Designing a minibinder against bacterial shikimate kinase

The target is a bacterial shikimate kinase, with the sequence: MRCKKVFLVGFMCSGKTTVGKSLAKTMGWNFVDVDQEVERSEGMTIEKIFSLKGEEYFRRREWQTLMEISKGEGIVISTGGGLGASPEAMEWMKERGLVVWLKVSFDTFLKRCGEDPKRPLLKRSTEEILRLFEDRSKVYSTAHLTLEGEKDCEVLVKDIMEACNGY

The starting binder has the sequence: MSELEKLLEELKEAYKEIEELLKELEGDDTEEAKYYKARLEYIKRMIEFLIEDIGEFSPEDLQDFLNVFRWGIGQAKEYLEKKRAQ

Predicted structure:
């Protein structure tokens, strides 16, 4: 493989974890989700981190965790929707591996996640969520590769592997 | 001056530059200005984080952050230059 790392970006519920795990398994690589790693290292959920330590603390942990896991090679990294939507984090990742946007429509997002009470974002109005979705998509669109996240996981994995080989 | 002390000074210089740019963006209510204000505020908060925990980062990591932050600052400066030319 010409690329040594794959970063997956995209709005919540775009399939980053499912595709990332399947891609890593197919390539014989490791898979890490940044937000899951923050939860593991903190010993608490993201919701509790926000409540007890604040959003700024969580964003610092996201960055620190991204940097730590990016020192390895042969890894697929799923980023949180906020971290991957920072222009600076996007540029940082693009210098270190293949960045892939798993793009889904707003309707697909609603169908997959519209009723999940565990996601802090979903406590906002639909209008606020749509604005956030649109704003974040502006940054995600600067990724190296954009794929339609509604496609079958096997197709997405194949497309990412082809891009990684041509990297 | 040590490599770490040099990088700390560069972070502080970037911080001051951001404060100046944010001041220049005051009163510009366009959507493009709001975009650069938000990016500069983000970089400013990240610099505060790096300075607070500076011992947690290698000089190489700090240089990488400086590079992407200066890229972001530069884009805000380009916006302001284009606006002044109008």
């Amino acid at each position: 493989m010409r690329c040594k790392k794959v970063f997956l970006v995209g709005f919540m519920c775009s399939g980053k974890t499912t595709v990332g795990k399947s891609l890593a398994k197919t390539m014989g690589w490791n898979f890490v989700d940044v937000d899951q790693e923050v939860e593991r290292s903190e010993g608490m959920t993201i919701e509790k981190i926000f409540s007890l330590k604040g959003e700024e603390y969580f964003r610092r942990r996201e960055w620190q965790t991204l940097m730590e896991i990016s020192k390895g090679e042969g890894i697929v990294i799923s980023t949180g929707g906020g971290l991957g939507a920072s222009p600076e984090a996007m540029e940082w990742m693009k210098e270190r591996g293949l960045v892939v946007w798993l793009k889904v429509s707003f309707d697909t997002f609603l169908k997959r996640c519209g009723e999940d009470p565990k996601r802090p974002l979903l406590k906002r109005s639909t209008e606020e969520i749509l604005r956030l979705f649109e704003d974040r998509s502006k940054v995600y669109s600067t990724a190296h590769l954009t794929l339609e996240g509604e496609k079958d996981c096997e197709v997405l994995v194949k497309d990412i592997m082809e891009a990684c080989n041509g990297y | 001056m040590s490599e770490l002390e040099k990088l700390l000074e560069e972070l502080k210089e970037a911080y001051k530059e951001i404060e100046e740019l944010l001041k220049e963006l005051e009163g510009d209510d366009t959507e493009e200005a709001k975009y650069y204000k938000a990016r500069l505020e983000y970089i400013k908060r990240m610099i505060e984080f790096l300075i607070e925990d500076i011992g947690e980062f290698s000089p190489e990591d700090l240089q990488d952050f400086l590079n992407v932050f200066r890229w972001g600052i530069g884009q805000a400066k380009e916006y302001l230059e284009k606006k002044r030319a109008q």

All structures and outcomes described here are a structural model's predictions, unverified by experiment.

Variant 1. F69M changes a phenylalanine in the binder's third helix that only grazes target E88. Following this mutation, the complex is predicted to be about equally stable. M69 finds no lasting contact, and since the old ring touched so little, there was probably little to lose. The starting design remains the incumbent.

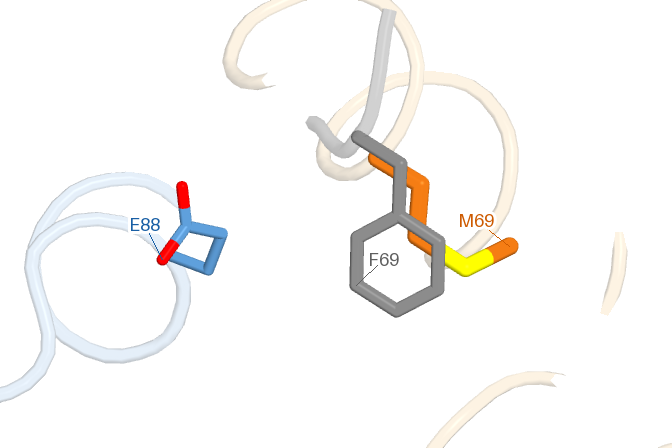
F69M near target E88, with the old side chain in gray, the new one in orange and target residues in blue, as in every close-up. Each close-up shows one of several predicted models, with close polar atoms joined by dashes; a bond that most other predictions lack is treated as absent in the text.

Variant 2. D61M, also in helix 3, replaces an aspartate that lies against target M67 and forms a salt bridge with target K71. The mutation is predicted to improve binding. M61 gives up the bridge but rests on both Q64 and M67 of the target. Nearby, binder F49 shifts from target R60 to target E56, while binder D53 pairs with R60 and binder F57 leans on it. A greasy neighbor may suit M67 better than a carboxylate does, and exposed salt bridges are often worth little. This variant becomes the incumbent.

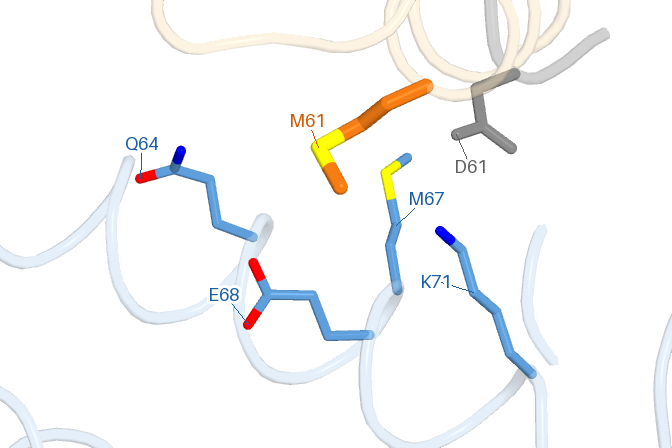
D61M with target Q64, M67, E68 and K71.

Variant 3. Y42F removes the hydroxyl from a helix 2 tyrosine that hydrogen-bonds to target W63. Adding this mutation to the binder is expected to make binding weaker. F42 still lies against W63, and binder F49 regains contact with target R60, but the hydrogen bond is gone. Because the two side chains differ only by the hydroxyl, that bond is the likely explanation. Y42 stays.

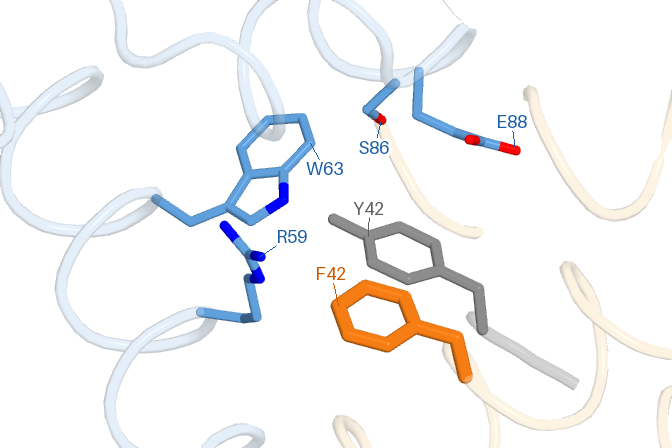
Y42F with target R59, W63, S86 and E88.

Variant 4. W71H changes a helix 3 tryptophan that spreads across target P87, E88 and E91. With this mutation, the modelled complex is less stable. H71 touches and hydrogen-bonds to E91 but reaches neither of the other two. Binder Y42 picks up target E88, while binder M46, M61 and D64 lose touch with target R60, Q64 and M67, respectively. The new polar bond apparently cannot replace the broad face of an indole, and the incumbent stands.

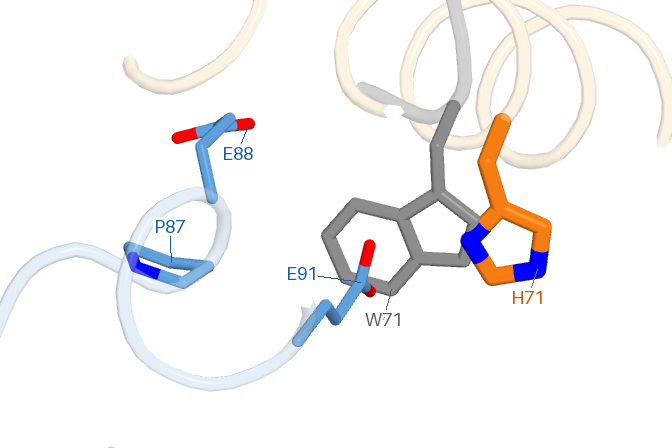
W71H with target P87, E88 and E91.

Variant 5. F57H and W71K come together. Binder F57, in the loop between helices 2 and 3, rests on target R60 and Q64, and W71 covers target P87, E88 and E91. The pair is predicted to impair binding. H57 hydrogen-bonds to Q64, K71 turns away to form a salt bridge with target E95, and binder R39 gains a bridge to E91. These polar gains seem not to repay the lost aromatic packing, although the cost cannot be divided between the mutations. Neither is kept.

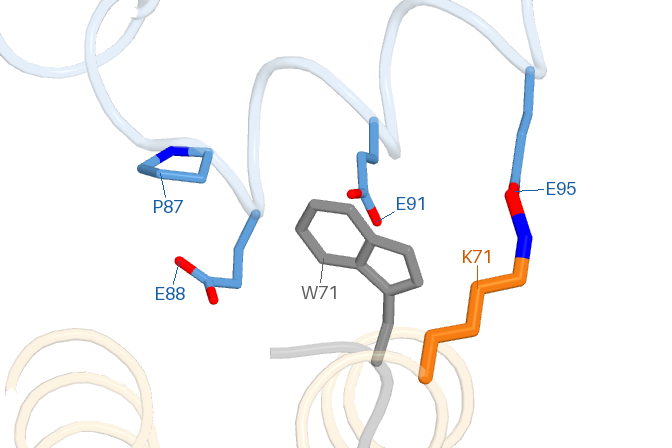
W71K with target P87, E88, E91 and E95.

Variant 6. D64N and W71S both alter helix 3. Binder D64 touches target M67 and pairs with target R96, while W71 lies over target P87, E88 and E91. Adding both is expected to make binding far weaker. The binder settles into a different pose, where N64 just brushes target S125 and S71 has no stable partner. Removing a charge and a large ring at once plausibly leaves too little to hold the original arrangement. The incumbent is unchanged.

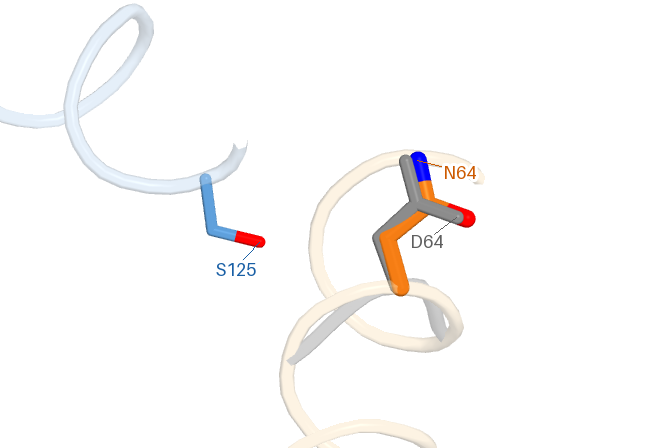
D64N with target S125, the incumbent superimposed on the variant's pose.

Variant 7. Y42R and R45D change helix 2, where Y42 hydrogen-bonds to target W63 and R45 lies along target E56 in a salt bridge. Following the two mutations, the complex is predicted to be less stable. R42 holds no steady contact, and D45 sets one negative charge beside another at E56. Binder D53 and F57 also lose their hold on target R60. Either the missing hydrogen bond or the repulsion could account for the result, and both mutations are dropped.

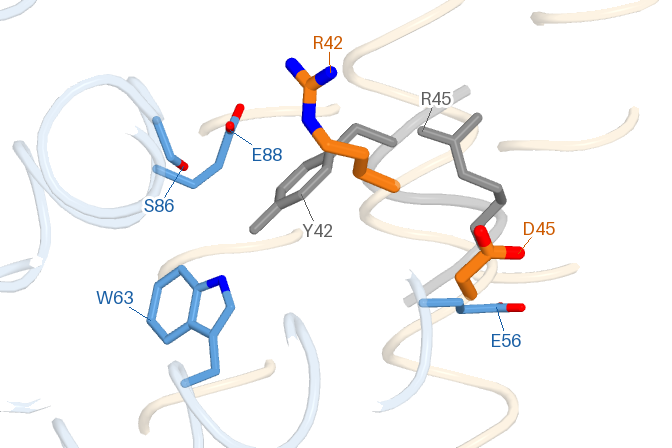
R45D and Y42R with target E56, W63, S86 and E88.

Variant 8. W71L puts leucine in place of the tryptophan covering target P87, E88 and E91. It severely impairs predicted binding. L71 reaches only E91, and binder M46 loses target R60. Hydrophobicity alone is evidently not enough, and the size and flatness of the indole seem to matter, as rings often stack well on proline. The contacts do not explain why leucine fares worse than histidine. W71 stays.

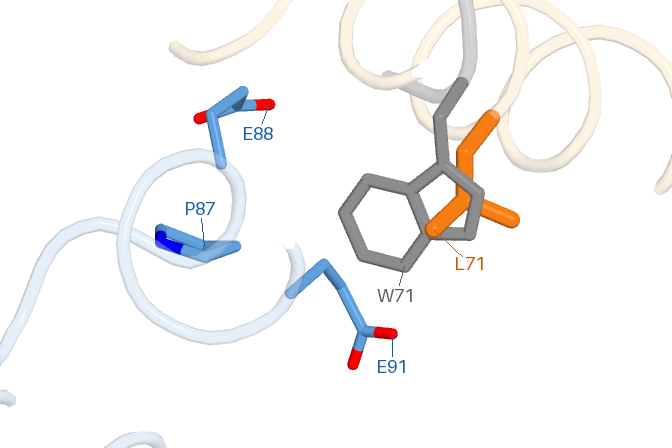
W71L with target P87, E88 and E91.

Variant 9. D64R reverses the charge of the helix 3 aspartate that touches target M67 and pairs with target R96. Adding this mutation is expected to make binding much weaker. The model cannot place the binder with confidence, so there are no new contacts to interpret. A reasonable guess is that a bulky cation is unwelcome beside R96. The incumbent keeps D64.

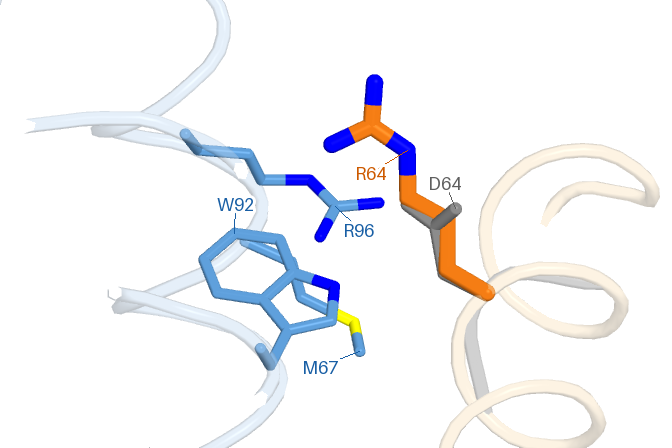
D64R with target M67, W92 and R96, the variant superimposed on the incumbent's pose.

Variant 10. M61I swaps the methionine resting on target Q64 and M67 for a shorter, branched side chain. After the swap, the modelled complex is about as stable as before. I61 only skims target Q64, M67, E68 and K71. Binder E60 gains a salt bridge to K71, and binder I43 loses target E88. The new bridge may offset the looser fit, or being nonpolar may matter more here than exact shape. M61 is retained.

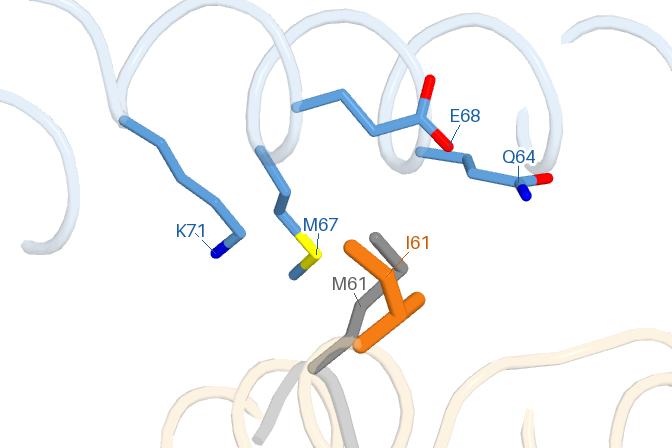
M61I with target Q64, M67, E68 and K71.

Variant 11. R45L and E56I remove two charges from helix 2. Binder R45 forms a salt bridge with target E56, whereas the binder's own E56 makes only glancing contact with target R60 and Q64. Together the mutations are predicted to impair binding. L45 still touches target E56 but cannot complement its charge, and I56 merely grazes Q64. The loss of the cation is a plausible cause, though this pairing cannot establish it. Neither mutation is carried forward.

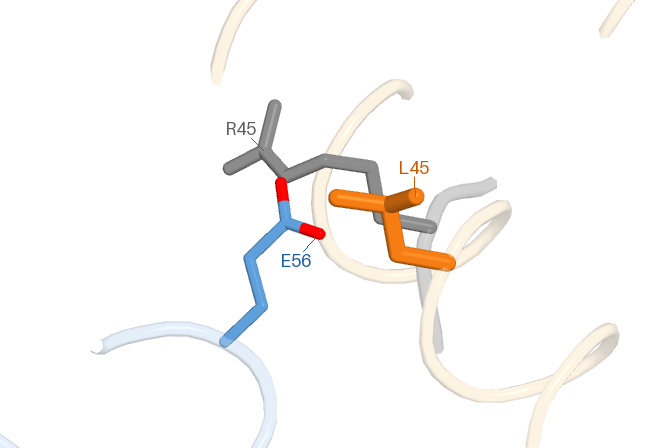
R45L with target E56.

Variant 12. R45K exchanges the arginine paired with target E56 for the other long cation. Adding it is expected to leave binding about the same. K45 lies against E56 without a defined salt bridge, and binder F49 regains target R60. Taken with variants 7 and 11, this suggests that a positive charge near the glutamate may count for more than a particular bridge geometry. The incumbent keeps R45.

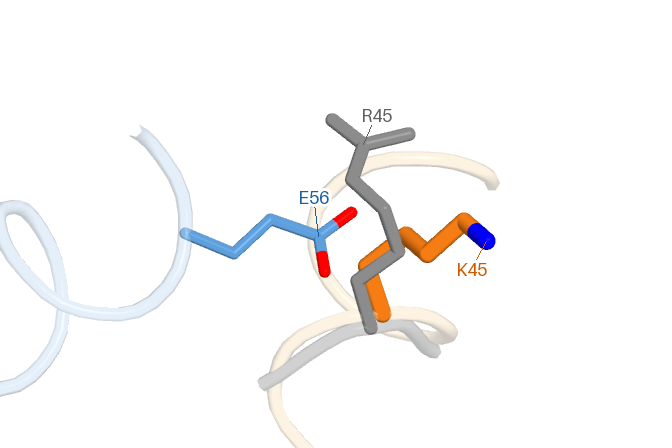
R45K with target E56.

Variant 13. F57I and G72A change the loop phenylalanine lying on target R60 and Q64, and a helix 3 glycine that scarcely reaches target E88. Following these mutations, the complex is predicted to be more stable. I57 touches its two neighbors only lightly, while A72 sits against E88. Binder E60 pairs with target K71, and binder F65 extends to Q64. Alanine may fill a small gap and steady the helix, and the smaller loop residue may let its neighbors settle, but neither is tested alone. Both enter the new incumbent.

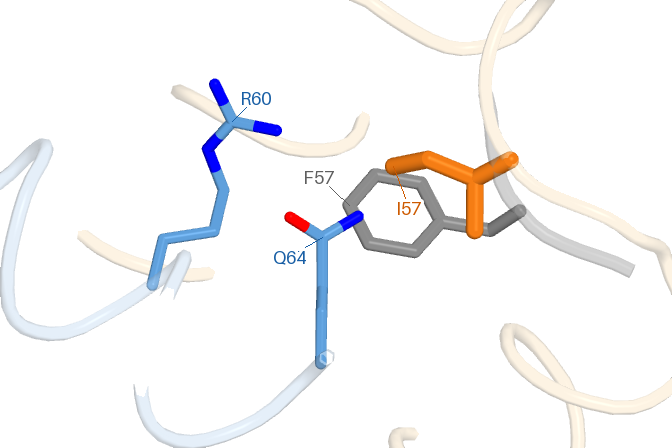
F57I with target R60 and Q64.

Variant 14. Y42F is tried again in the new incumbent, where the tyrosine rests on target R59 as well as hydrogen-bonding to target W63. It greatly impairs modelled binding. The binder adopts another pose, with F42 against target C113, G114, E115, L121 and L122. A directional hydrogen bond can help select one arrangement over its rivals, which may be this hydroxyl's role, although the contacts do not show why the penalty is larger than in variant 3. Y42 stays.

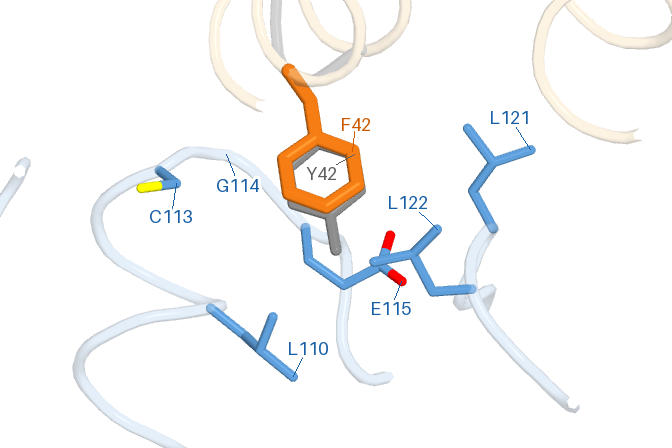
Y42F with target L110, C113, G114, E115, L121 and L122, the incumbent superimposed on the variant's pose.

Variant 15. F49S replaces a helix 2 phenylalanine lying against target E56 with a small polar residue. Adding it is expected to make binding tighter. S49 touches and hydrogen-bonds to target R60, binder L50 and D53 close in on the same arginine, and binder M46 gains target R59. The ring may have been a poor match for this charged surface and may have held the helix away from it. This variant becomes the incumbent.

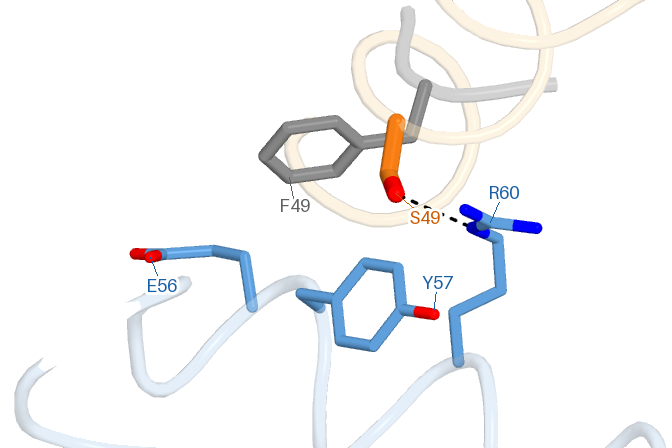
F49S with target E56, Y57 and R60.

Variant 16. F65M changes the helix 3 phenylalanine that sits against target W63, Q64 and M67. With this mutation, the modelled complex is far less stable. M65 keeps W63 and M67 but loses Q64. That seems a small change for so large an effect, so the rigid ring probably provides a fit that a flexible chain cannot. F65 stays.

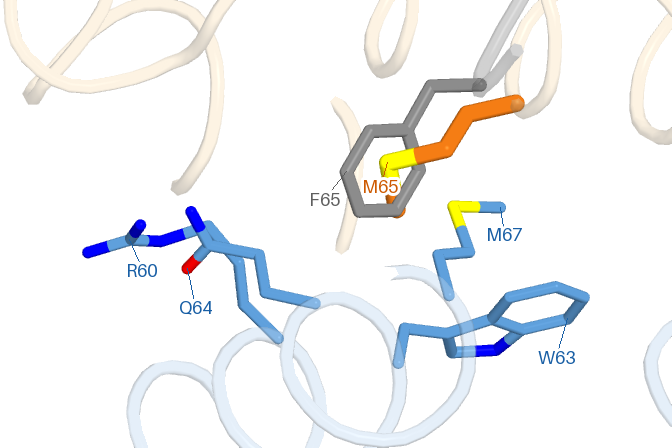
F65M with target R60, W63, Q64 and M67.

Variant 17. I57M and M61K alter the loop residue now resting on target R60 and the methionine touching target Q64 and M67. The combination is predicted to impair binding severely. No reliable pose emerges, so any explanation is tentative. Lysine would return a charge to the area of M67, with target K71 nearby, but I57M may share the blame. Both are discarded.

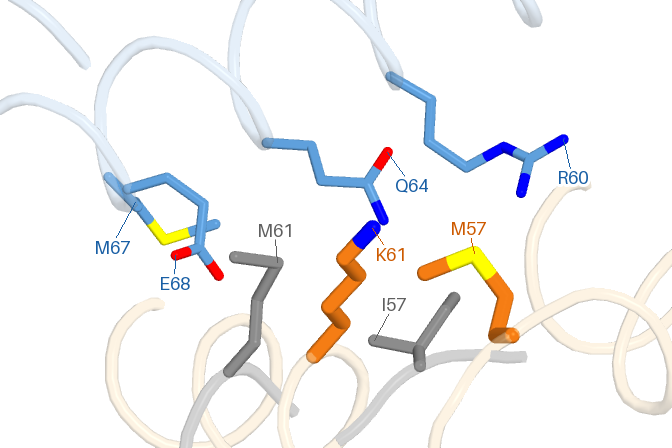
M61K and I57M with target R60, Q64, M67 and E68.

Variant 18. F65Y adds a hydroxyl to the ring lying against target W63, Q64 and M67. This is expected to make binding far weaker. Y65 keeps those contacts and even hydrogen-bonds to the backbone of target R60, but binder M46 loses both R59 and R60 of the target. The hydroxyl may crowd a snug site and be costly to bury, so a new hydrogen bond need not be a gain. The incumbent keeps F65.

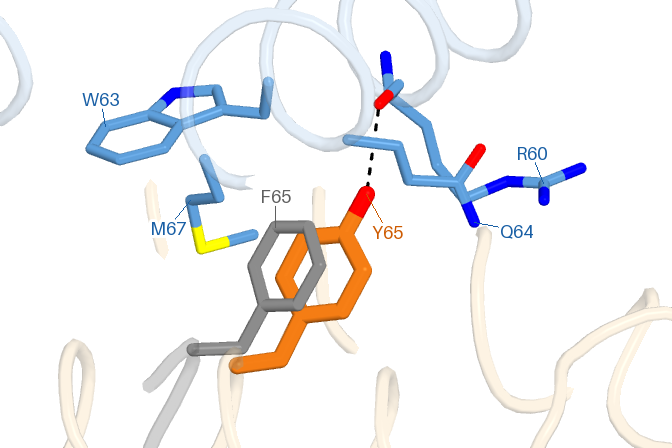
F65Y with target R60, W63, Q64 and M67.

The best design overall is variant 15, which carries F49S, F57I, D61M and G72A. It has a confidently modelled interface and is predicted to bind far better than the starting design. Its sequence is: MSELEKLLEELKEAYKEIEELLKELEGDDTEEAKYYKARLEYIKRMIESLIEDIGEISPEMLQDFLNVFRWAIGQAKEYLEKKRAQ

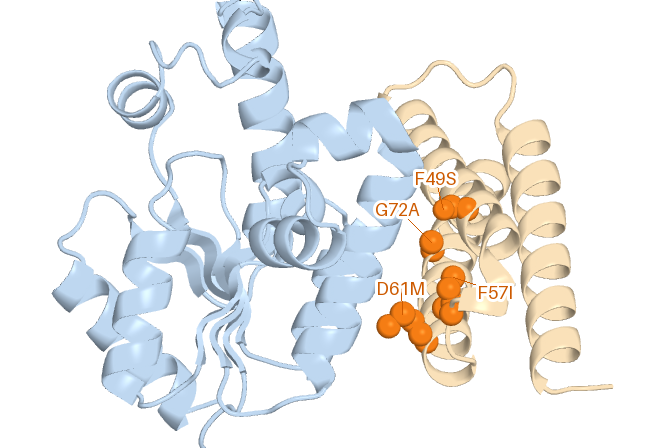
The final complex, with the target in pale blue, the binder in pale orange and the side chains that differ from the start as orange spheres.

The predictions favor a binder that presents three particular aromatic residues: Y42 with its hydroxyl bonded to target W63, F65 against target W63, Q64 and M67, and W71 across target P87, E88 and E91. Binder M46 and V68 complete the nonpolar packing around W63. Position 61 does best with a nonpolar side chain, methionine or isoleucine, beside target M67. At position 49, a small serine that bonds to target R60 is preferred to phenylalanine, with binder L50 and D53 gathering around the same arginine. I57 and A72 are favored as a pair.

Around this core, the predictions favor arginine or lysine at binder position 45, facing target E56, and keeping aspartate at position 64, near target R96. They argue against placing like charges at those sites, shrinking W71, removing the hydroxyl of Y42, or giving position 65 either a hydroxyl or a flexible chain.